# Fitting a helical minibinder to an IclR-type protein

The chemical problem at this site is to cover a long, largely hydrophobic stretch of helical surface while accommodating the acidic and polar groups scattered along it. Burying nonpolar side chains is generally favorable, but taking water away from a charge is costly unless a partner replaces it. The target is an HTH iclR-type domain-containing protein from Comamonas, and the binder is an 89-residue minibinder. All structures and effects on binding here are computed, not measured.

Target sequence: MSSVPNTTKAAEPVLQVLDALAHFAATGATNKDLAEACKTTAVVVSRATATLISYGWCRKSEESGRFYPTPKFMRLTFACMDDFQRAEKRLQDQRLSMTGH

Starting binder: MSKEKLAKILAQLFRLAIKLVQKAVKKGDFGKYQQELRAEIIRIARENGVSPELAEILVKHFLKMFAIFIKIVKKLNDDDDDDDDDDDN

The binder meets the target mainly through helices 1 and 3. Each variant is built on the best design so far and compared with it. Mutations are always in the binder, and target residues are labelled as such.

## Along both contact helices

Computationally, the binder carrying Met1Leu + Ala7Leu + Val50Leu + Ile72Ala binds far less favorably than the start. Originally, Met1 and Val50 rest against target Phe84, Ala7 grazes target Met81, and Ile72 meets target Trp57. Alanine may be too short to cover that tryptophan, but the variant cannot be placed reliably, so its contacts are unknown.

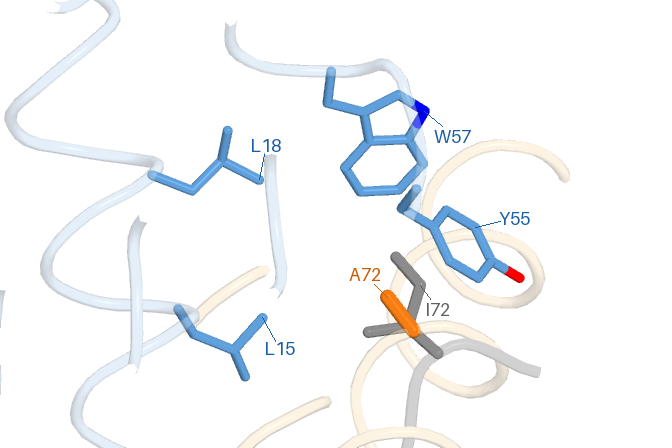
Ile72Ala near target Leu15, Leu18, Tyr55 and Trp57, with the old side chain gray, the new one orange and target residues blue. The close-ups each come from a single predicted structure, whose polar contacts are dashed; the text counts only contacts that most of the models share.

The model suggests that Phe14Asn + Gln22Glu + His61Leu + Phe62Trp leaves affinity far lower than before. Again, no dependable complex emerges. Leucine cannot make His61's hydrogen bond to target Asp83, asparagine removes a ring that lay against target Phe73, and glutamate puts negative charge where Gln22 met target Glu12. Any of these could contribute, as could the added bulk near target Cys80.

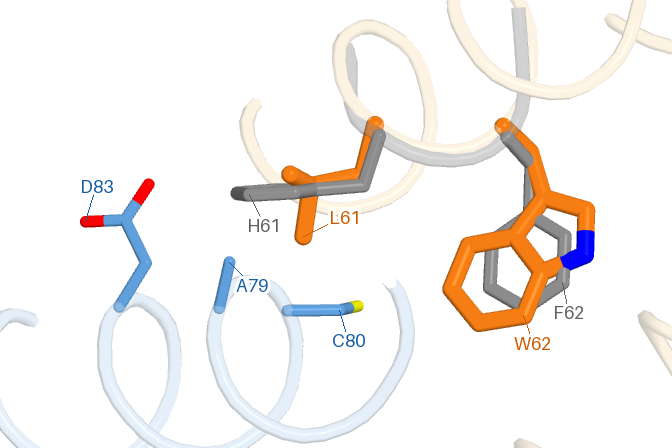
His61Leu + Phe62Trp laid onto the earlier pose, beside target Ala79, Cys80 and Asp83.

For the Lys3Val + Phe14Ile + Lys60Pro variant, predicted binding is far weaker than that of the start. Lys3 originally touches target Gln85, and Lys60 forms a salt bridge with target Asp83. Proline lacks both that charge and the backbone NH that a helix relies on, so it may distort helix 3, though the variant's placement is too uncertain to tell.

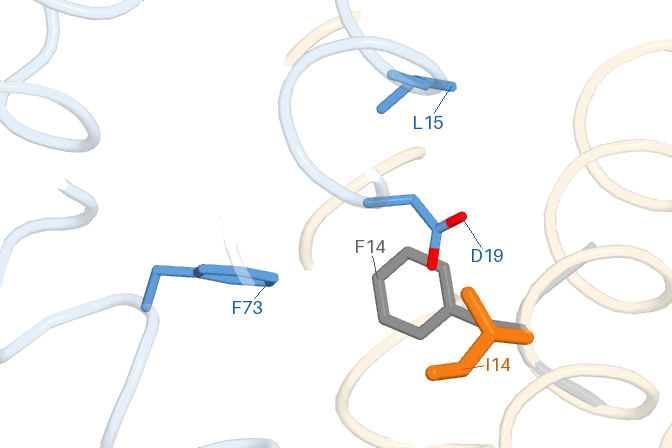
Phe14Ile laid onto the earlier pose, beside target Leu15, Asp19 and Phe73.

## Around target Cys80 and Met81

Leu58Phe + Asp79Gly + Asp85Gly brings essentially no change in predicted binding. Phe58 keeps leucine's contact with target Phe84 and, along with binder Leu10, reaches target Cys80. Positions 79 and 85 have no steady partner before or after. Extra contact need not mean a better interface, and the starting design stays.

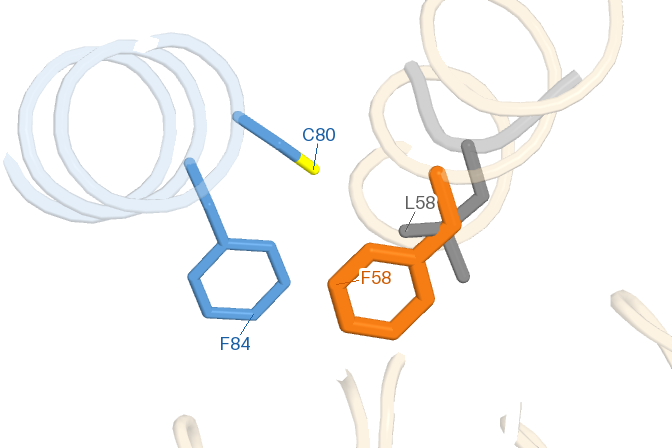
Leu58Phe beside target Cys80 and Phe84.

Per the model, Leu10Val + Lys26Arg probably boosts affinity. The smaller Val10 still meets target Met81, which binder Ala7 now touches too, perhaps because the helix can settle closer. Arg26, like the lysine, only brushes target Thr8. Neither mutation is tested alone, and both are carried forward.

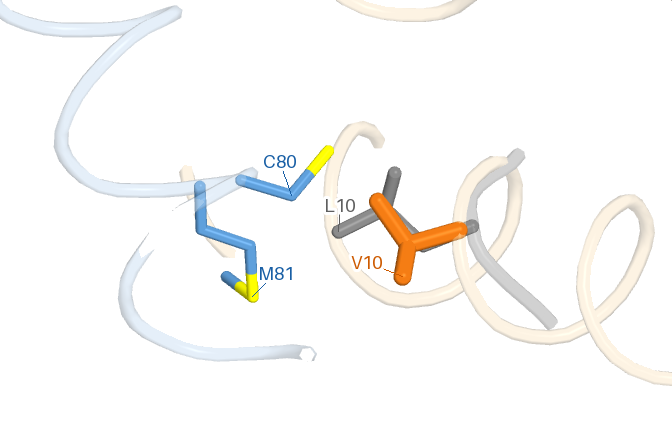
Leu10Val beside target Cys80 and Met81.

## Helix 3 near target Tyr55 and Trp57

Computationally, the binder carrying Met65Ile + Val73Ala + Leu76Ile binds more favorably than the best design so far. Ile65 preserves the contact with target Leu76, while Ala73 withdraws from target Ala11. Ile76 retains target Ala11, Thr51 and Tyr55 and adds target Ala10 and Val14. New hydrogen bonds join binder Asn77 to the backbone of target Ala11, and binder Asp79 to target Tyr55, suggesting a closer fit. All three mutations are kept.

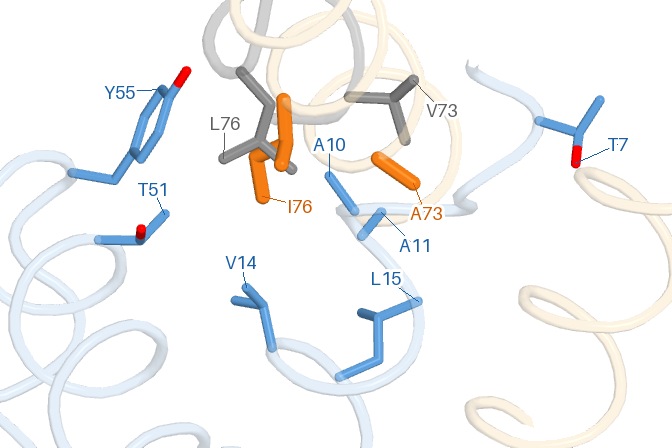
Leu76Ile + Val73Ala among target Ala10, Ala11, Val14, Thr51 and Tyr55.

The model suggests that Phe14Glu + Ile72Met + Ile76Pro leaves affinity lower than before. Met72 spreads beyond target Trp57, but Pro76 gives up most of isoleucine's packing, and the hydrogen bonds from binder Asn77 and Asp79 disappear. Proline plausibly disturbs this end of the helix, while Glu14 may pay for holding a charge against target Phe73.

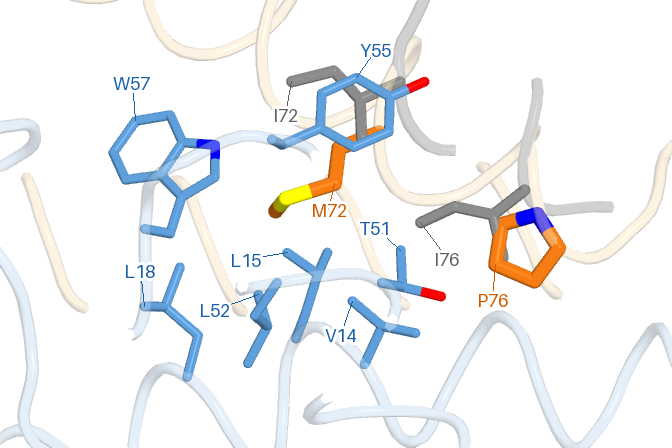
Ile76Pro + Ile72Met near target Val14, Thr51, Leu52, Tyr55 and Trp57.

For the Lys19Arg + Phe30Glu + Ile68Lys + Ile72Leu variant, predicted binding is far stronger than that of the best design so far. Lys68 keeps target Trp57 and adds target Leu76, a reminder that lysine's hydrocarbon stem can pack. Position 72 shifts from target Trp57 to Tyr55, and binder Phe14 gains target Leu18. Positions 19 and 30 make no steady contact. These modest changes do not fully explain so large a gain. All four mutations go forward.

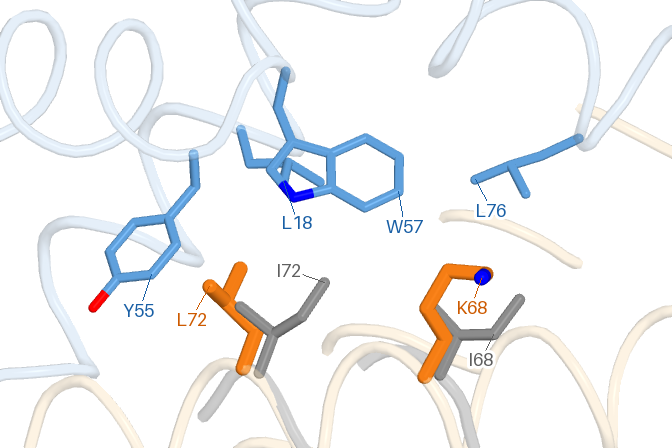
Ile68Lys + Ile72Leu beside target Leu18, Tyr55, Trp57 and Leu76.

## The target surface from Phe73 to Arg95

Gln22Ala + His61Asn + Phe69Leu is a predicted step back from the best design so far. Asn61 preserves histidine's hydrogen bond to target Asp83 but loses its packing against target Ala79 and Asp83. Leu69 holds target Trp57 without the ring's reach to target Leu18 and Leu76, and Ala22 trades target Leu15 for Glu12. The smaller side chains probably leave too much surface uncovered.

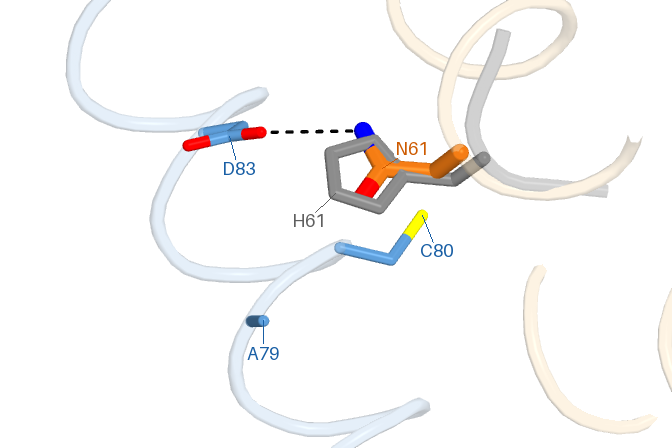
His61Asn beside target Ala79, Cys80 and Asp83.

Per the model, Leu6Phe + Phe14Tyr + Ile65Met probably lowers affinity sharply. Tyr14 gains hydrogen bonding to target Thr77 but loses target Leu18, while Met65 still touches target Leu76. Phe6 reaches target Cys80, yet binder Ala7 and Val10 both lose target Met81. The added bulk may prop helix 1 away from the surface.

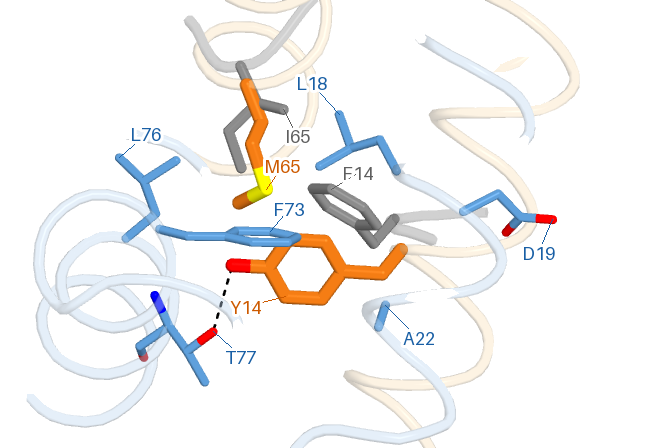
Phe14Tyr + Ile65Met near target Leu18, Phe73, Leu76 and Thr77.

Computationally, the binder carrying Leu6Tyr + Ser51Tyr + Asn77Asp binds less favorably than the best design so far. Tyr6 hydrogen-bonds to the backbone of target Met81, and Tyr51 to target Arg95, but Asp77 loses the bond to target Ala10. Binder Ala7 and Val10 again leave target Met81, strengthening the suspicion that a ring at position 6 displaces its neighbors.

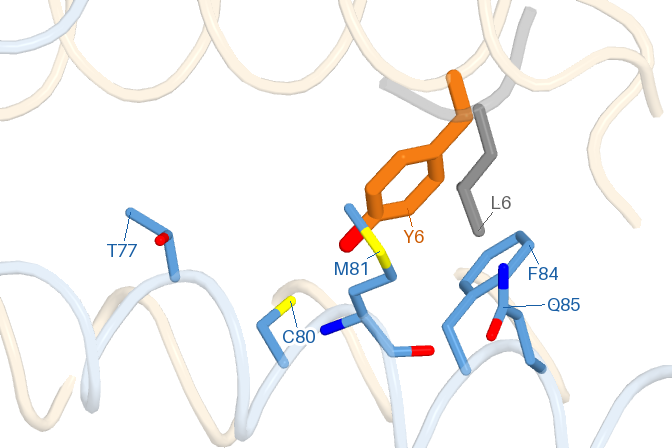
Leu6Tyr among target Thr77, Cys80, Met81, Phe84 and Gln85.

The model suggests that Arg15Lys + Leu54Ile + Phe62Leu + Asp81Tyr leaves affinity far lower than before. Lys15 scarcely reaches target His23, Ile54 loses target Ala87, and Leu62 retreats from target Cys80, while Tyr81 finds no steady partner. Binder Phe14 and Ile18 also lose target Leu18. Substitutions that look conservative can apparently loosen a broad area when combined.

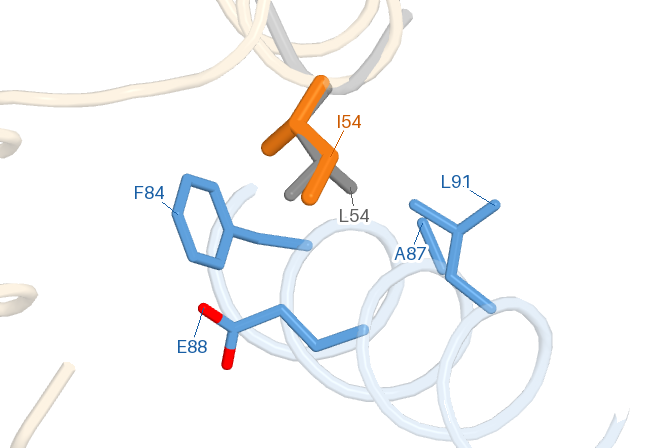
Leu54Ile beside target Phe84, Ala87, Glu88 and Leu91.

## The ends of helix 3

For the Gln22Ala + Ile65Val + Asn77Asp variant, predicted binding is weaker than that of the best design so far. Asp77 keeps the backbone hydrogen bonds to target Ala10 and Ala11, but the shortened Ala22 and Val65 only skim target Leu15 and Leu76, respectively. Lost packing is a plausible cause, though the new charge may also carry a cost.

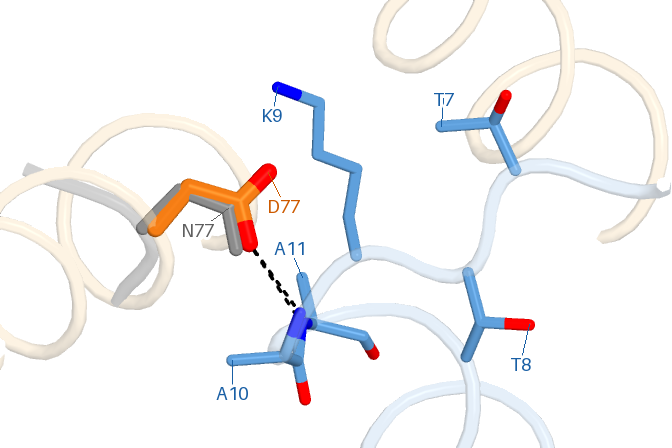
Asn77Asp beside target Lys9, Ala10 and Ala11.

Glu53Pro + Leu54Met + Ile76Tyr registers as a decline in computed binding. Met54 keeps leucine's partners, but Pro53 loses target Leu91. Tyr76 leaves target Ala10, Ala11 and Tyr55 for target Pro13, Arg47 and Ala48, while helix 1 loses contact with target Leu18 and His23. The ring may fit poorly where isoleucine sat, shifting the binder.

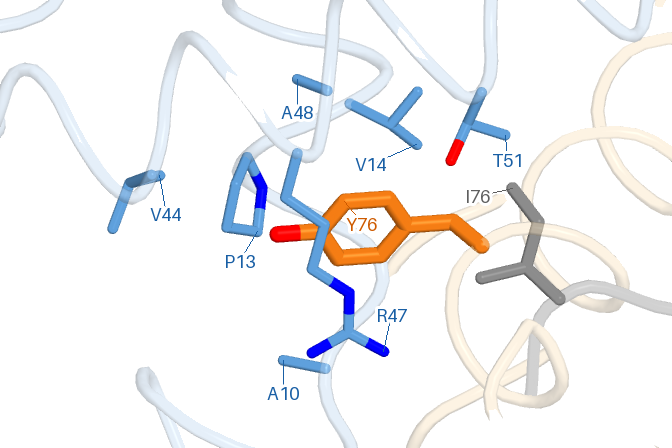
Ile76Tyr among target Pro13, Val14, Arg47, Ala48 and Thr51.

## Helix 1 and the neighboring face of helix 3

Per the model, Ile9Leu + Ala11Met + Phe14Val probably raises affinity. Met11 reaches target Ala22, where alanine had no steady contact, and Val14 retains target Phe73. Position 9 stays off the interface. Target Asp19 gains a salt bridge with binder Arg19, a backbone hydrogen bond with binder Arg15 and packing from binder Ile18. Redistributing bulk may bring the arginines closer to this acid. All three mutations are carried forward.

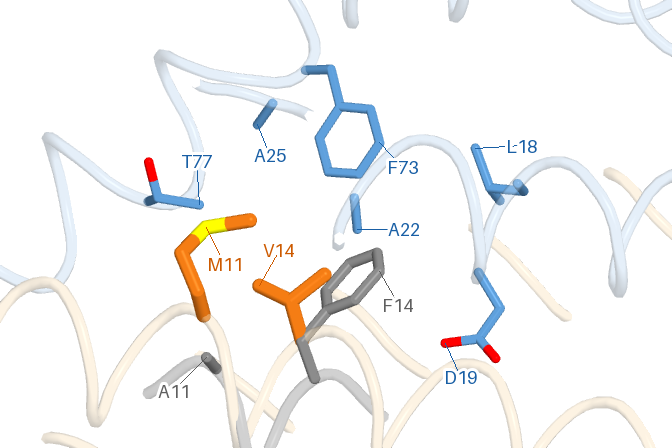
Phe14Val + Ala11Met near target Leu18, Asp19, Ala22 and Phe73.

Computationally, the binder carrying Arg15Asn + Leu58Ile + Leu72Trp binds less favorably than the best design so far. Trp72 adds target Val14, Leu15 and Leu52, and Ile58 adds target Cys80. However, short, neutral Asn15 gives up arginine's salt bridge to target Asp19 and its hydrogen bonds to target Asp19 and His23. That loss may outweigh the extra hydrophobic contact.

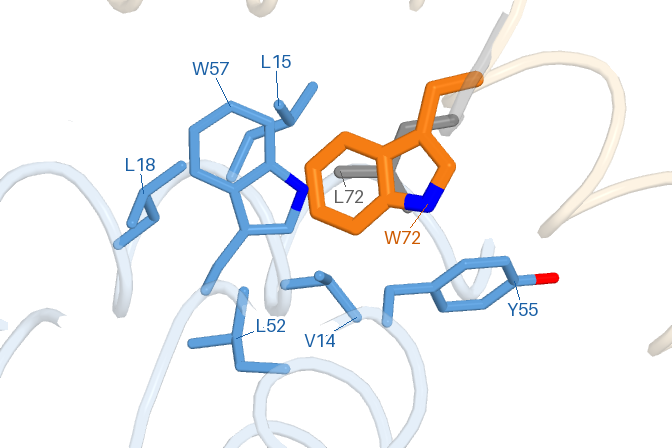
Leu72Trp among target Val14, Leu15, Leu52, Tyr55 and Trp57.

For the Val10Leu + Ile76Tyr + Asn77Asp variant, predicted binding is far weaker than that of the best design so far. Leu10 keeps valine's partners, but binder Ala7 loses target Met81, reversing the earlier gain. Tyr76 loses target Ala11 and Tyr55, and Asp77 no longer holds the target backbone. Both contact helices appear less well seated.

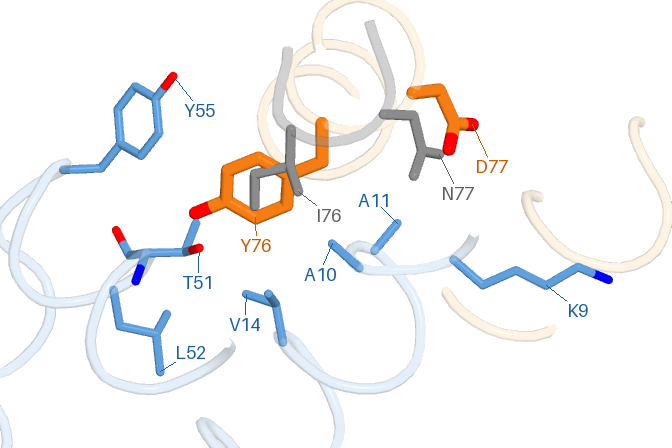
Ile76Tyr + Asn77Asp near target Ala10, Ala11, Val14, Thr51 and Tyr55.

Leu6Trp + Ala7Trp + Ile18Arg + Leu72Ile marks a large predicted regression. Arg18 forms a salt bridge with target Asp19, but binder Arg15 loses its hydrogen bonds to target Asp19 and His23, and Ile72 leaves target Tyr55. Trp6 reaches target Cys80, Trp7 meets target Met74 instead of Met81, and binder Val10 loses target Met81. Crowding at the start of helix 1 is again a reasonable inference.

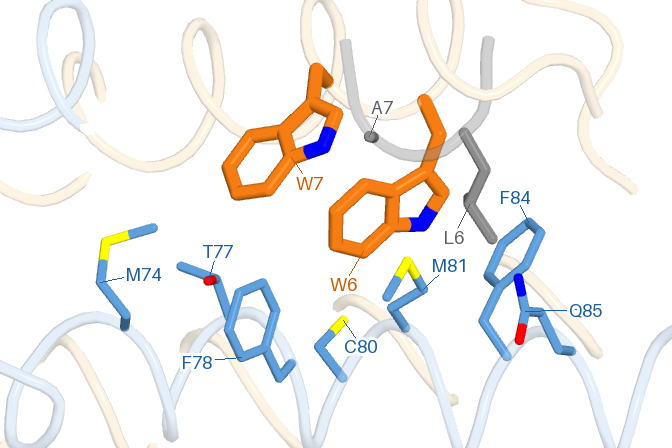
Leu6Trp + Ala7Trp near target Met74, Cys80, Met81 and Phe84.

## The whole interface

The best design overall is the one completed by Ile9Leu + Ala11Met + Phe14Val. It also carries Leu10Val + Lys26Arg, Met65Ile + Val73Ala + Leu76Ile, and Lys19Arg + Phe30Glu + Ile68Lys + Ile72Leu. It is predicted to bind far better than the start, through a confidently modelled interface.

Final binder: MSKEKLAKLVMQLVRLAIRLVQKAVRKGDEGKYQQELRAEIIRIARENGVSPELAEILVKHFLKIFAKFIKLAKKINDDDDDDDDDDDN

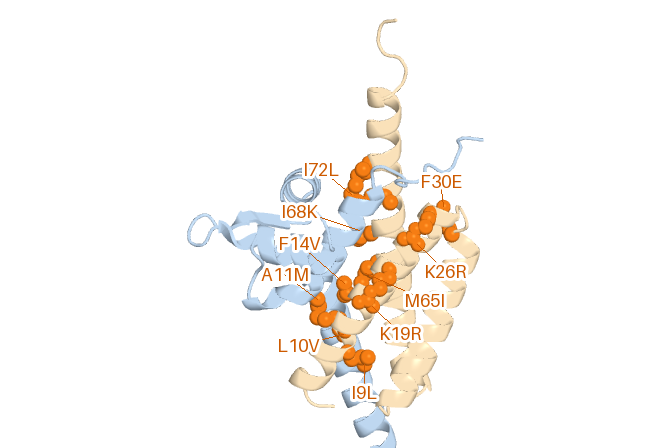
The final complex, with the target pale blue, the binder pale orange and side chains that differ from the start as orange spheres.

On helix 1, the predictions favor modest nonpolar side chains: Leu6, Ala7 and Val10 around target Met81, and Val14 against target Phe73, with the longer Met11 reaching target Ala22. Beside them they favor long, positive side chains, with Arg15 and Arg19 pairing with target Asp19, and Arg26 with target Glu12.

On helix 3, they favor a continuous nonpolar face. Leu54, Ile57 and Leu58 cover target Phe84, Phe62 meets target Cys80, and Ile65 and the stem of Lys68 cover target Leu76. Phe69 and Leu72 meet the target's aromatic rings, and Ile76 fits between target Ala11 and Tyr55. His61 supplies both packing and a hydrogen bond at target Asp83, while neutral Asn77 holds the target backbone.

Because the mutations come in groups, individual preferences remain inferences. With that caution, the predictions argue against rings at binder positions 6 and 76, aspartate at 77, proline in helix 3, and shortening Arg15 or Gln22. They favor new contacts that leave the neighboring packing and hydrogen bonds largely intact.